# A minibinder on the aromatic face of a nematode protein

A phenylalanine near the end of the target chain lies where two helices and a loop of the starting binder converge. It belongs to a largely aromatic surface, bordered by charged side chains, on a T20D4.11-like domain-containing protein from Caenorhabditis nigoni. The binder is a 74-residue miniprotein. All structures and binding effects described here come from evaluating computer-built complexes, not from measurement.

Target sequence: MLDSKLLKFSMAIEFPECRDKMESNKTACFENWDPFPDALDEEKDEKKKEELKKDGCKNYFGKDKCLKKFITETCSEKEWQRFHDHFISYGNFFLSCDFKDV

Starting binder: QKIHLSLGKSLFYAITDIEYIFAKSLLENGPSKKGKELARKKAFKAVEYYTNNYVKLEKYTDKLREMVEILVNQ

In silico complex, binder last:
Amino acid sequence: MLDSKLLKFSMAIEFPECRDKMESNKTACFENWDPFPDALDEEKDEKKKEELKKDGCKNYFGKDKCLKKFITETCSEKEWQRFHDHFISYGNFFLSCDFKDV
Amino acid sequence: QKIHLSLGKSLFYAITDIEYIFAKSLLENGPSKKGKELARKKAFKAVEYYTNNYVKLEKYTDKLREMVEILVNQ
């Protein structure tokens, strides 16, 4: 338990630095990253809403997983893995995404 | 004035900032019951900030609070 808490603290403390670099190094992938667009919130047709959600979940890390390259190059492969594992859980938690290929 | 970022970016900033605030508070005050309670309070203030200032996050207040409770209980 002590060791796992230290690892979690390191991840939480180190990622904000990566986040700042991502904001400073604005690329089209991150600037246009919106897996859950306004249309999803505003769509009243349940079938269209579900299709928008499925598309957002499918492209959760950007088209062609462009966020993988962006975060790896901007921060590191280690920070990409942290981001990926964390935001898979949050995609499930906040939006009920079912991630099959992760 | 309110912030009009997309839902995805709004959740990205809120989630990462709340985790940072919680973790920093535990580093400063220790992982005791009292330390976790202080970290919880600081994280809840961050939830209040994001839900009051980010247009897309108002409806996610309960889920963001639940996220904080998950952090407290791990």

That phenylalanine is the target's Phe94. Each variant carries one mutation in the binder and is compared with the baseline, the best design so far, which is replaced only when a variant outranks it.

## 1. Leu7Phe

Binder Leu7, in the first helix, rests against Phe36 in a target loop. Introducing Leu7Phe is predicted to leave binding intact. The new ring meets the same Phe36, suggesting that leucine already supplies the nonpolar surface this contact needs.

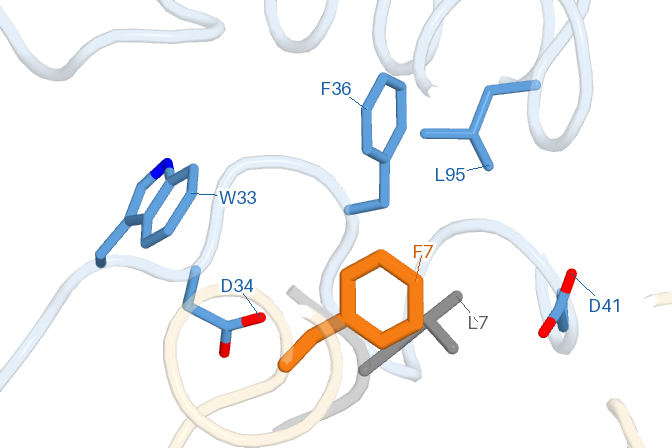
Leu7Phe beside target Trp33, Asp34 and Phe36, with the old side chain gray, the new one orange and target residues blue. The close-ups each come from a single predicted structure, whose polar contacts are dashed; some don't hold up in repeat predictions, and the text doesn't count them.

## 2. Glu66Ser

Glu66, in the binder's third helix, lies against target Phe93. The computed outcome of Glu66Ser is no real change in binding. Serine scarcely reaches the ring, and binder Lys63 loses its hydrogen bond to the Phe93 backbone, while binder Gln74 gains one to the backbone of target Asp3. The glutamate's contact seems dispensable.

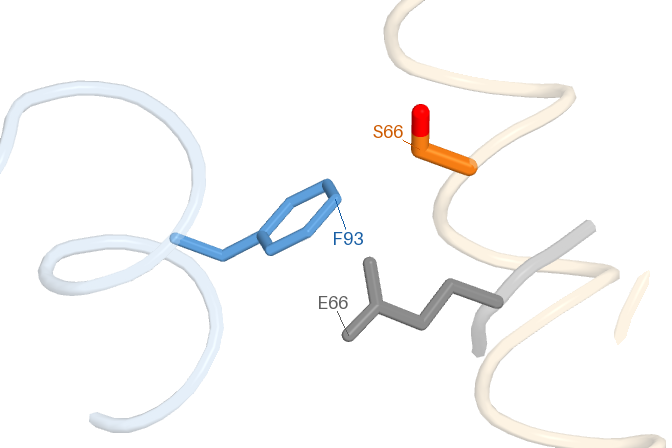
Glu66Ser with target Phe93.

## 3. Glu19Asp

Glu19, in the binder's first helix, hydrogen-bonds to target His86 and Tyr90 and leans on the tyrosine. In the models, Glu19Asp appears neutral for binding. The shorter acid loses both bonds and only grazes Tyr90. Either those bonds are worth little, or gains elsewhere compensate, including a salt bridge from binder Asp17 to target Arg19.

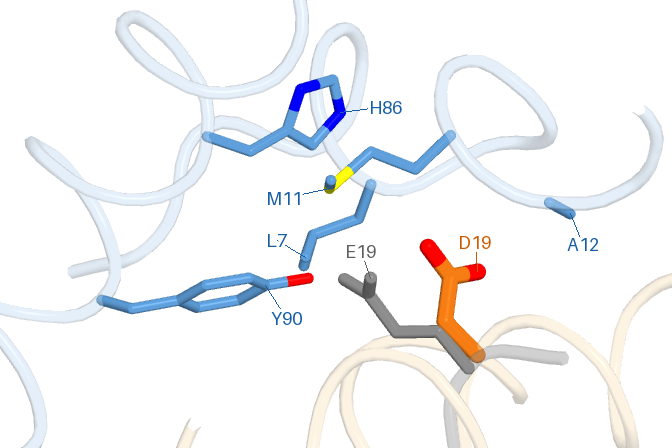
Glu19Asp near target Ala12, His86 and Tyr90.

## 4. Glu66Gln

Glu66Gln removes the charge from the binder side chain that lies on target Phe93, while keeping its length. Predicted affinity is similar to that of the baseline. Glutamine, like serine, makes only glancing contact with the ring, so neither the charge nor the packing appears essential.

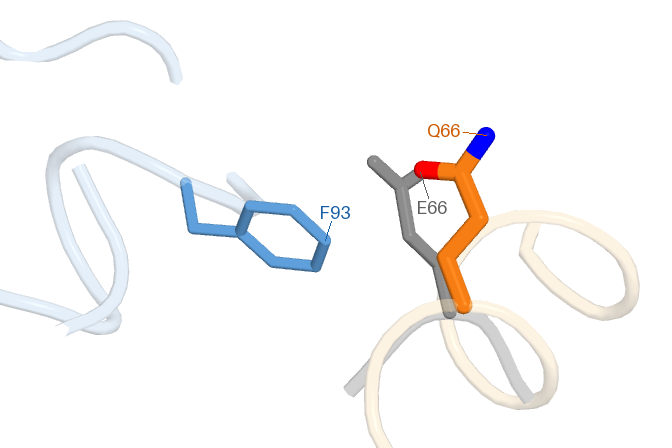
Glu66Gln with target Phe93.

## 5. Glu19Lys

Glu19Lys reverses the charge of the binder residue that bonds to target His86 and Tyr90. Against the target, this variant is predicted to perform worse than the baseline. Lysine still bonds to and touches Tyr90, but the His86 bond goes, and binder Ile15 leaves target Phe87. Since aspartate also gives up His86, the positive charge or the disturbed packing is a likelier cause.

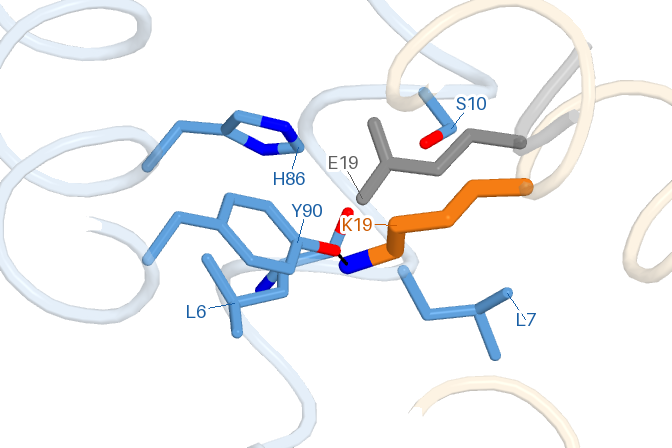
Glu19Lys near target His86 and Tyr90.

## 6. Leu26Ile

Binder Leu26, late in the first helix, has no lasting contact with the target. Introducing Leu26Ile is expected to leave binding about where it is. Isoleucine reaches target Phe9, and binder Ala23 meets target Ile13, but binder Lys9 loses its salt bridge to target Glu31. The gains and losses may cancel.

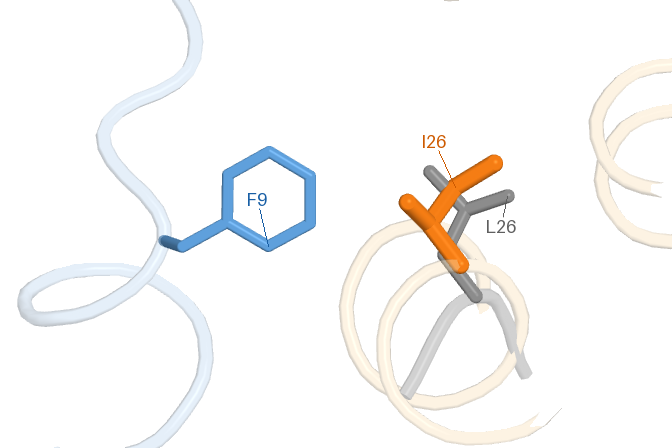
Leu26Ile with target Phe9.

## 7. Leu7Tyr

Leu7Tyr places a hydroxyl-bearing ring where the binder's leucine meets target Phe36. The modelled outcome is essentially unchanged binding. Tyrosine keeps that contact, although binder Thr16 loses its hydrogen bond to target Arg19. Leucine and both aromatic residues seem to serve equally here.

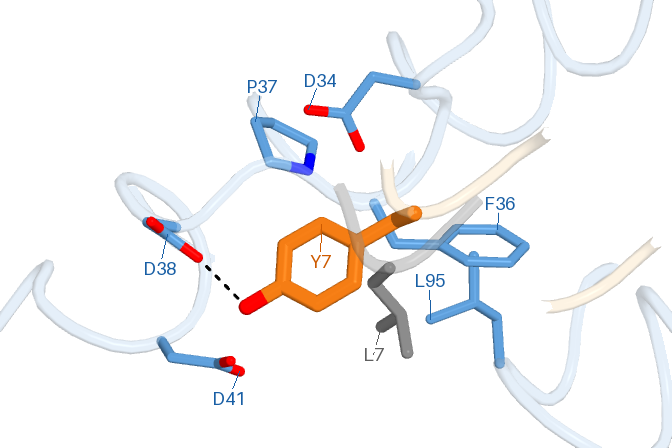
Leu7Tyr near target Asp34, Phe36 and Asp38.

## 8. Lys63Glu

Lys63, in the binder's third helix, lies across target Phe93 and Phe94 and hydrogen-bonds to the Phe93 backbone. By prediction, Lys63Glu appears neutral for binding. Glutamate lacks the bond but still touches both rings, which suggests that this packing matters more than the sign of the charge.

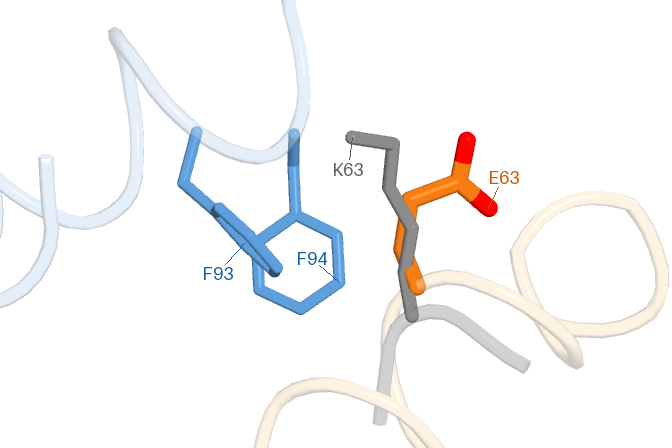
Lys63Glu with target Phe93 and Phe94.

## 9. Ile70Phe

Binder Ile70, farther along the third helix, also contacts target Phe93. The Ile70Phe variant has a computed affinity close to the baseline's. Its ring settles on target Leu2 instead, apparently trading one nonpolar partner for another. Binder Leu7 and Leu11 reach target Leu95, while the salt bridge from binder Lys9 to target Glu31 disappears.

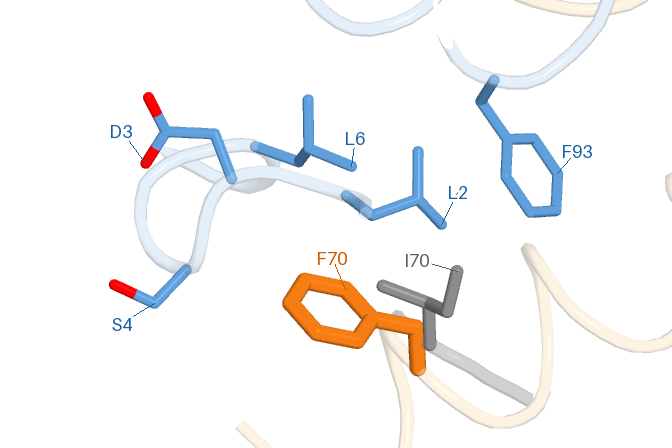
Ile70Phe near target Leu2, Leu6 and Phe93.

## 10. Glu19Leu

Glu19Leu makes binder position 19 nonpolar, in place of the acid bonded to target His86 and Tyr90. Against the target, this variant is predicted to outperform the baseline, and it becomes the new one. Leucine contacts target Ala12, while binder Leu11 gains target Leu95 and binder Ala23 gains target Ile13. A charged group is costly to strip of water, and these surroundings probably suit a hydrocarbon better than any of the charged residues tried.

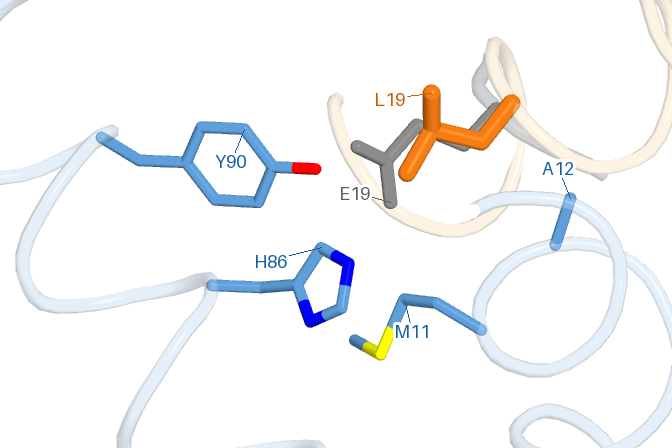
Glu19Leu near target Met11, Ala12, His86 and Tyr90.

## 11. Ile15Trp

Ile15, in the binder's first helix, now sits against target Tyr90 and Phe94. Introducing Ile15Trp is predicted to lower binding. Tryptophan keeps Tyr90 and hydrogen-bonds to target His86, but leaves Phe94. Binder Ser6, Leu11 and Thr16 each lose packing as well, as though the bulky indole unseats the helix.

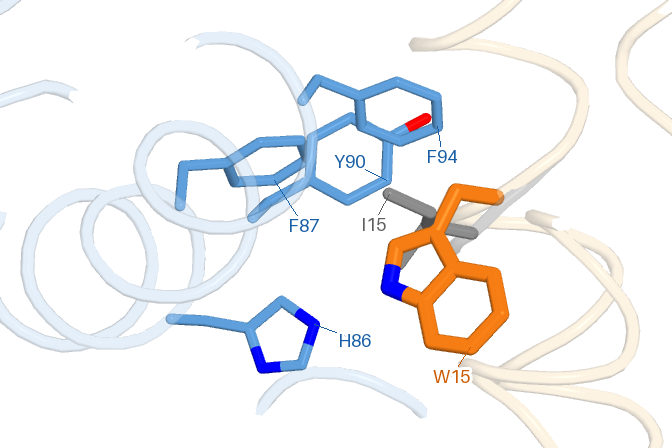
Ile15Trp among target His86, Phe87, Tyr90 and Phe94.

## 12. Ser6Ile

Binder Ser6, in the loop before the first helix, touches target Asp34. The predicted outcome of Ser6Ile is a loss of binding. Isoleucine still meets Asp34, so the contacts offer little explanation. A branched hydrocarbon may be a poor neighbor for the carboxylate, or less able than serine to cap the helix.

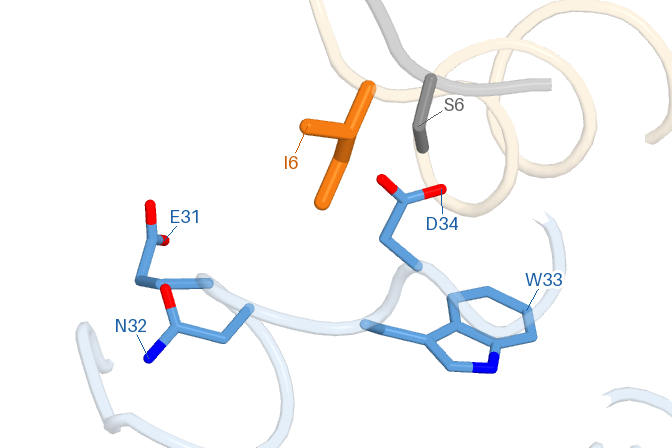
Ser6Ile near target Glu31, Asn32, Trp33 and Asp34.

## 13. Gly8Met

Binder Gly8, early in the first helix, only brushes target Trp33. In the models, Gly8Met appears to boost binding, and it joins Glu19Leu in the baseline. Methionine nestles against target Trp33, Pro35, Phe36 and Tyr60. Its flexible, nonpolar side chain probably fills a hollow that glycine leaves empty, and methionine also favors a helix more than glycine does.

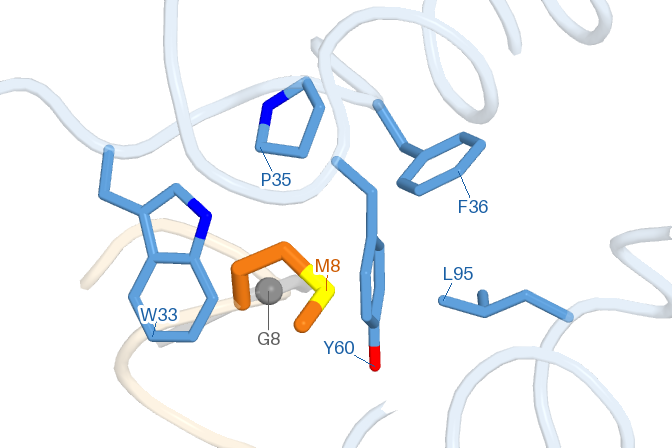
Gly8Met among target Trp33, Pro35, Phe36 and Tyr60.

## 14. Leu64Pro

Leu64, in the binder's third helix, presses on target Phe94. For Leu64Pro, predicted affinity is far lower than the baseline's. The variant yields no reliable bound structure, so its contacts cannot be read. Proline lacks the amide hydrogen needed for helical bonding and probably distorts this helix.

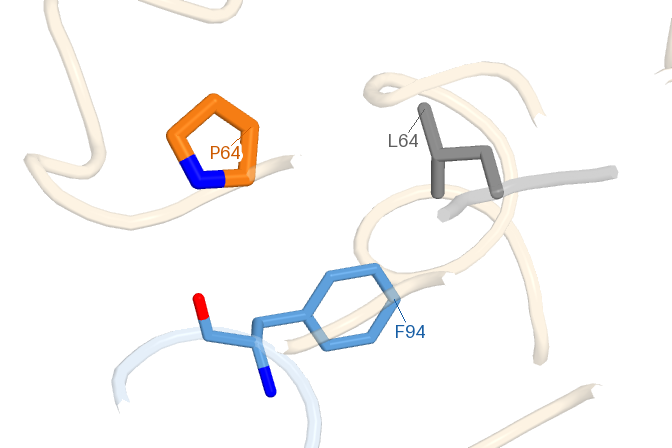
Leu64Pro laid onto the earlier design's pose, with target Phe94.

## 15. Lys63Met

Lys63Met puts an uncharged chain in place of the binder lysine that spans target Phe93 and Phe94 and bonds to the Phe93 backbone. This variant is computed to bind less well than the baseline. Methionine touches only Phe94, and binder Leu11 and Ile15 lose that ring. Glutamate, on an earlier baseline, also lacks the bond yet keeps both rings, so the lost packing is the likelier cause.

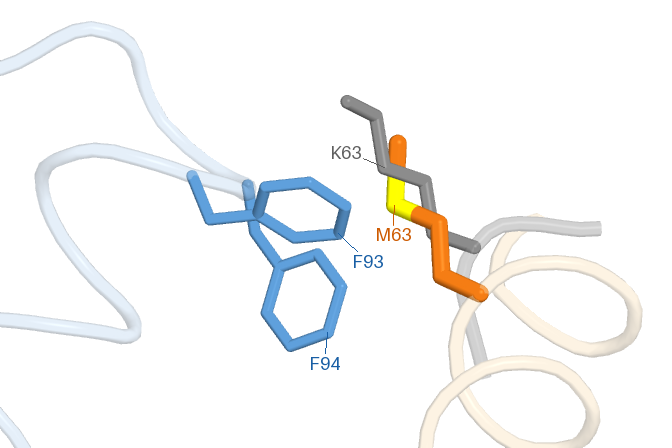
Lys63Met with target Phe93 and Phe94.

## 16. Pro31Ile

Binder Pro31 lies in the loop after the first helix and makes no persistent contact with the target. Introducing Pro31Ile is predicted to raise binding, and the mutation is carried forward. Isoleucine finds no steady partner either, so the contacts do not explain the gain. An effect on the loop's shape is possible.

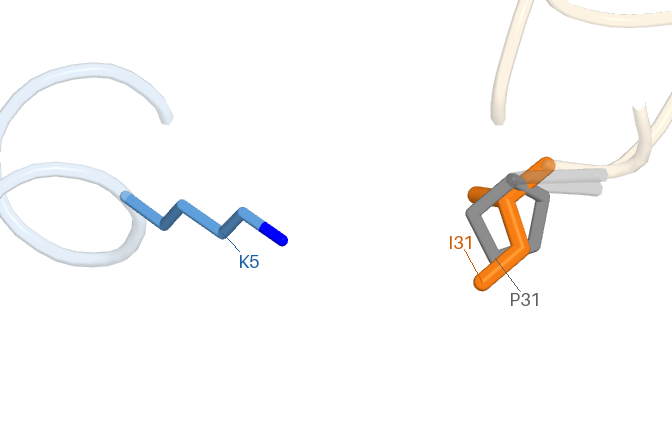
Pro31Ile with target Lys5.

## 17. Tyr20Arg

Tyr20, in the binder's first helix, now rests on target Ile13. The modelled outcome of Tyr20Arg is a large loss of binding. Arginine contacts target Pro16 and brings its positive charge close to target Arg19. Binder Ala23 also leaves Ile13, and binder Leu27 leaves target Phe9. Repulsion and lost nonpolar packing probably act together.

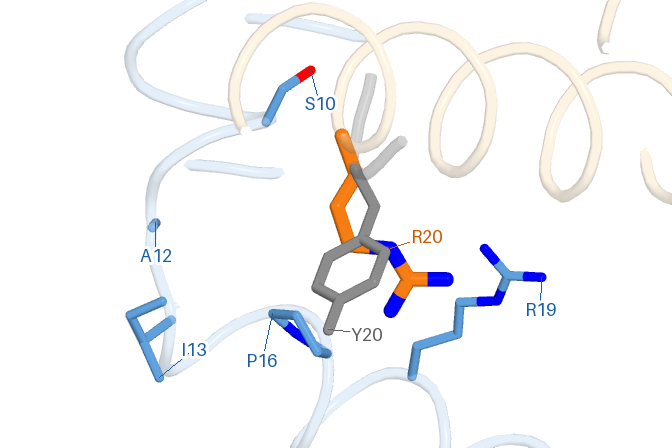
Tyr20Arg near target Ile13, Pro16 and Arg19.

## 18. Leu64Phe

Leu64Phe offers a ring where the binder's leucine presses on target Phe94. By prediction, the mutation appears neutral for binding. Phenylalanine keeps the contact, and binder Tyr60 reaches target Leu95. The position seems to accept a larger nonpolar residue, provided it is compatible with a helix.

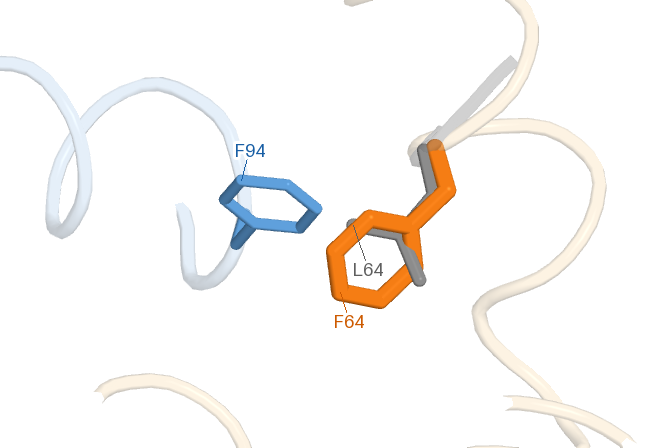
Leu64Phe with target Phe94.

## 19. Lys9Glu

Lys9, in the binder's first helix, forms a salt bridge with target Glu31, lies on target Phe30 and hydrogen-bonds to its backbone. For Lys9Glu, predicted affinity is far below the baseline's. Glutamate stays on Phe30 and pairs with target Lys26, but loses both original polar links. Earlier variants shed the salt bridge without evident cost, so the lost backbone bond or the placement of an acid near Glu31 may matter more.

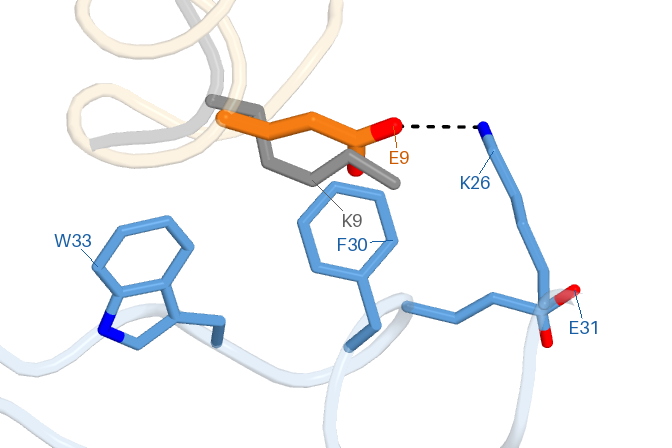
Lys9Glu near target Lys26, Phe30, Glu31 and Trp33.

## The resulting design

The best design combines Gly8Met, Glu19Leu and Pro31Ile. Its predicted binding is far better than that of the start, and its interface is modelled with confidence.

Final binder: QKIHLSLMKSLFYAITDILYIFAKSLLENGISKKGKELARKKAFKAVEYYTNNYVKLEKYTDKLREMVEILVNQ

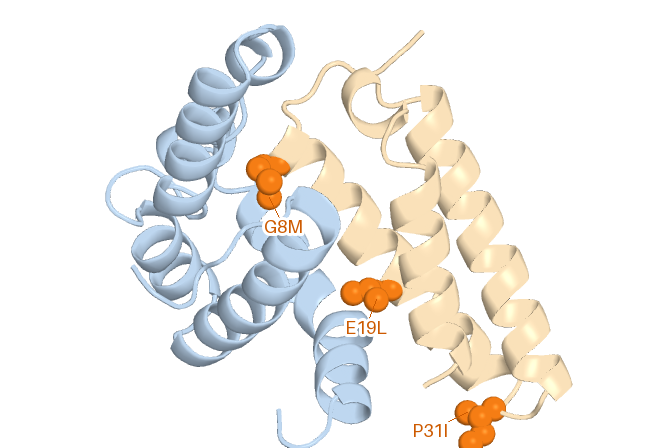
The final complex, with the target pale blue, the binder pale orange and side chains that differ from the start as orange spheres.

## What the target asks of a binder

The predictions favor a nonpolar stripe along the binder's first helix. Met8 fills the space by target Trp33, Pro35, Phe36 and Tyr60. Binder Phe12, never varied, sits among target Phe15, Phe30, Trp33, Phe83 and Phe87. Binder Leu11 and Ile15 cover target Phe94, while binder Leu19 and Tyr20 meet target Ala12 and Ile13. In the binder's third helix, position 63 does best when it spans target Phe93 and Phe94, and position 64 takes leucine or phenylalanine.

At the margins, the models favor serine at binder position 6 and lysine at 9, facing target Asp34 and Glu31 respectively, and isoleucine at 31 for reasons that remain unclear. Binder positions 7, 26, 66 and 70 tolerate the replacements tried.

The predictions disfavor tryptophan at binder position 15, isoleucine at 6, lysine at 19 and methionine at 63. The heaviest predicted penalties come from proline within the third helix and from charges placed near like charges on the target: arginine at binder position 20 and glutamate at 9.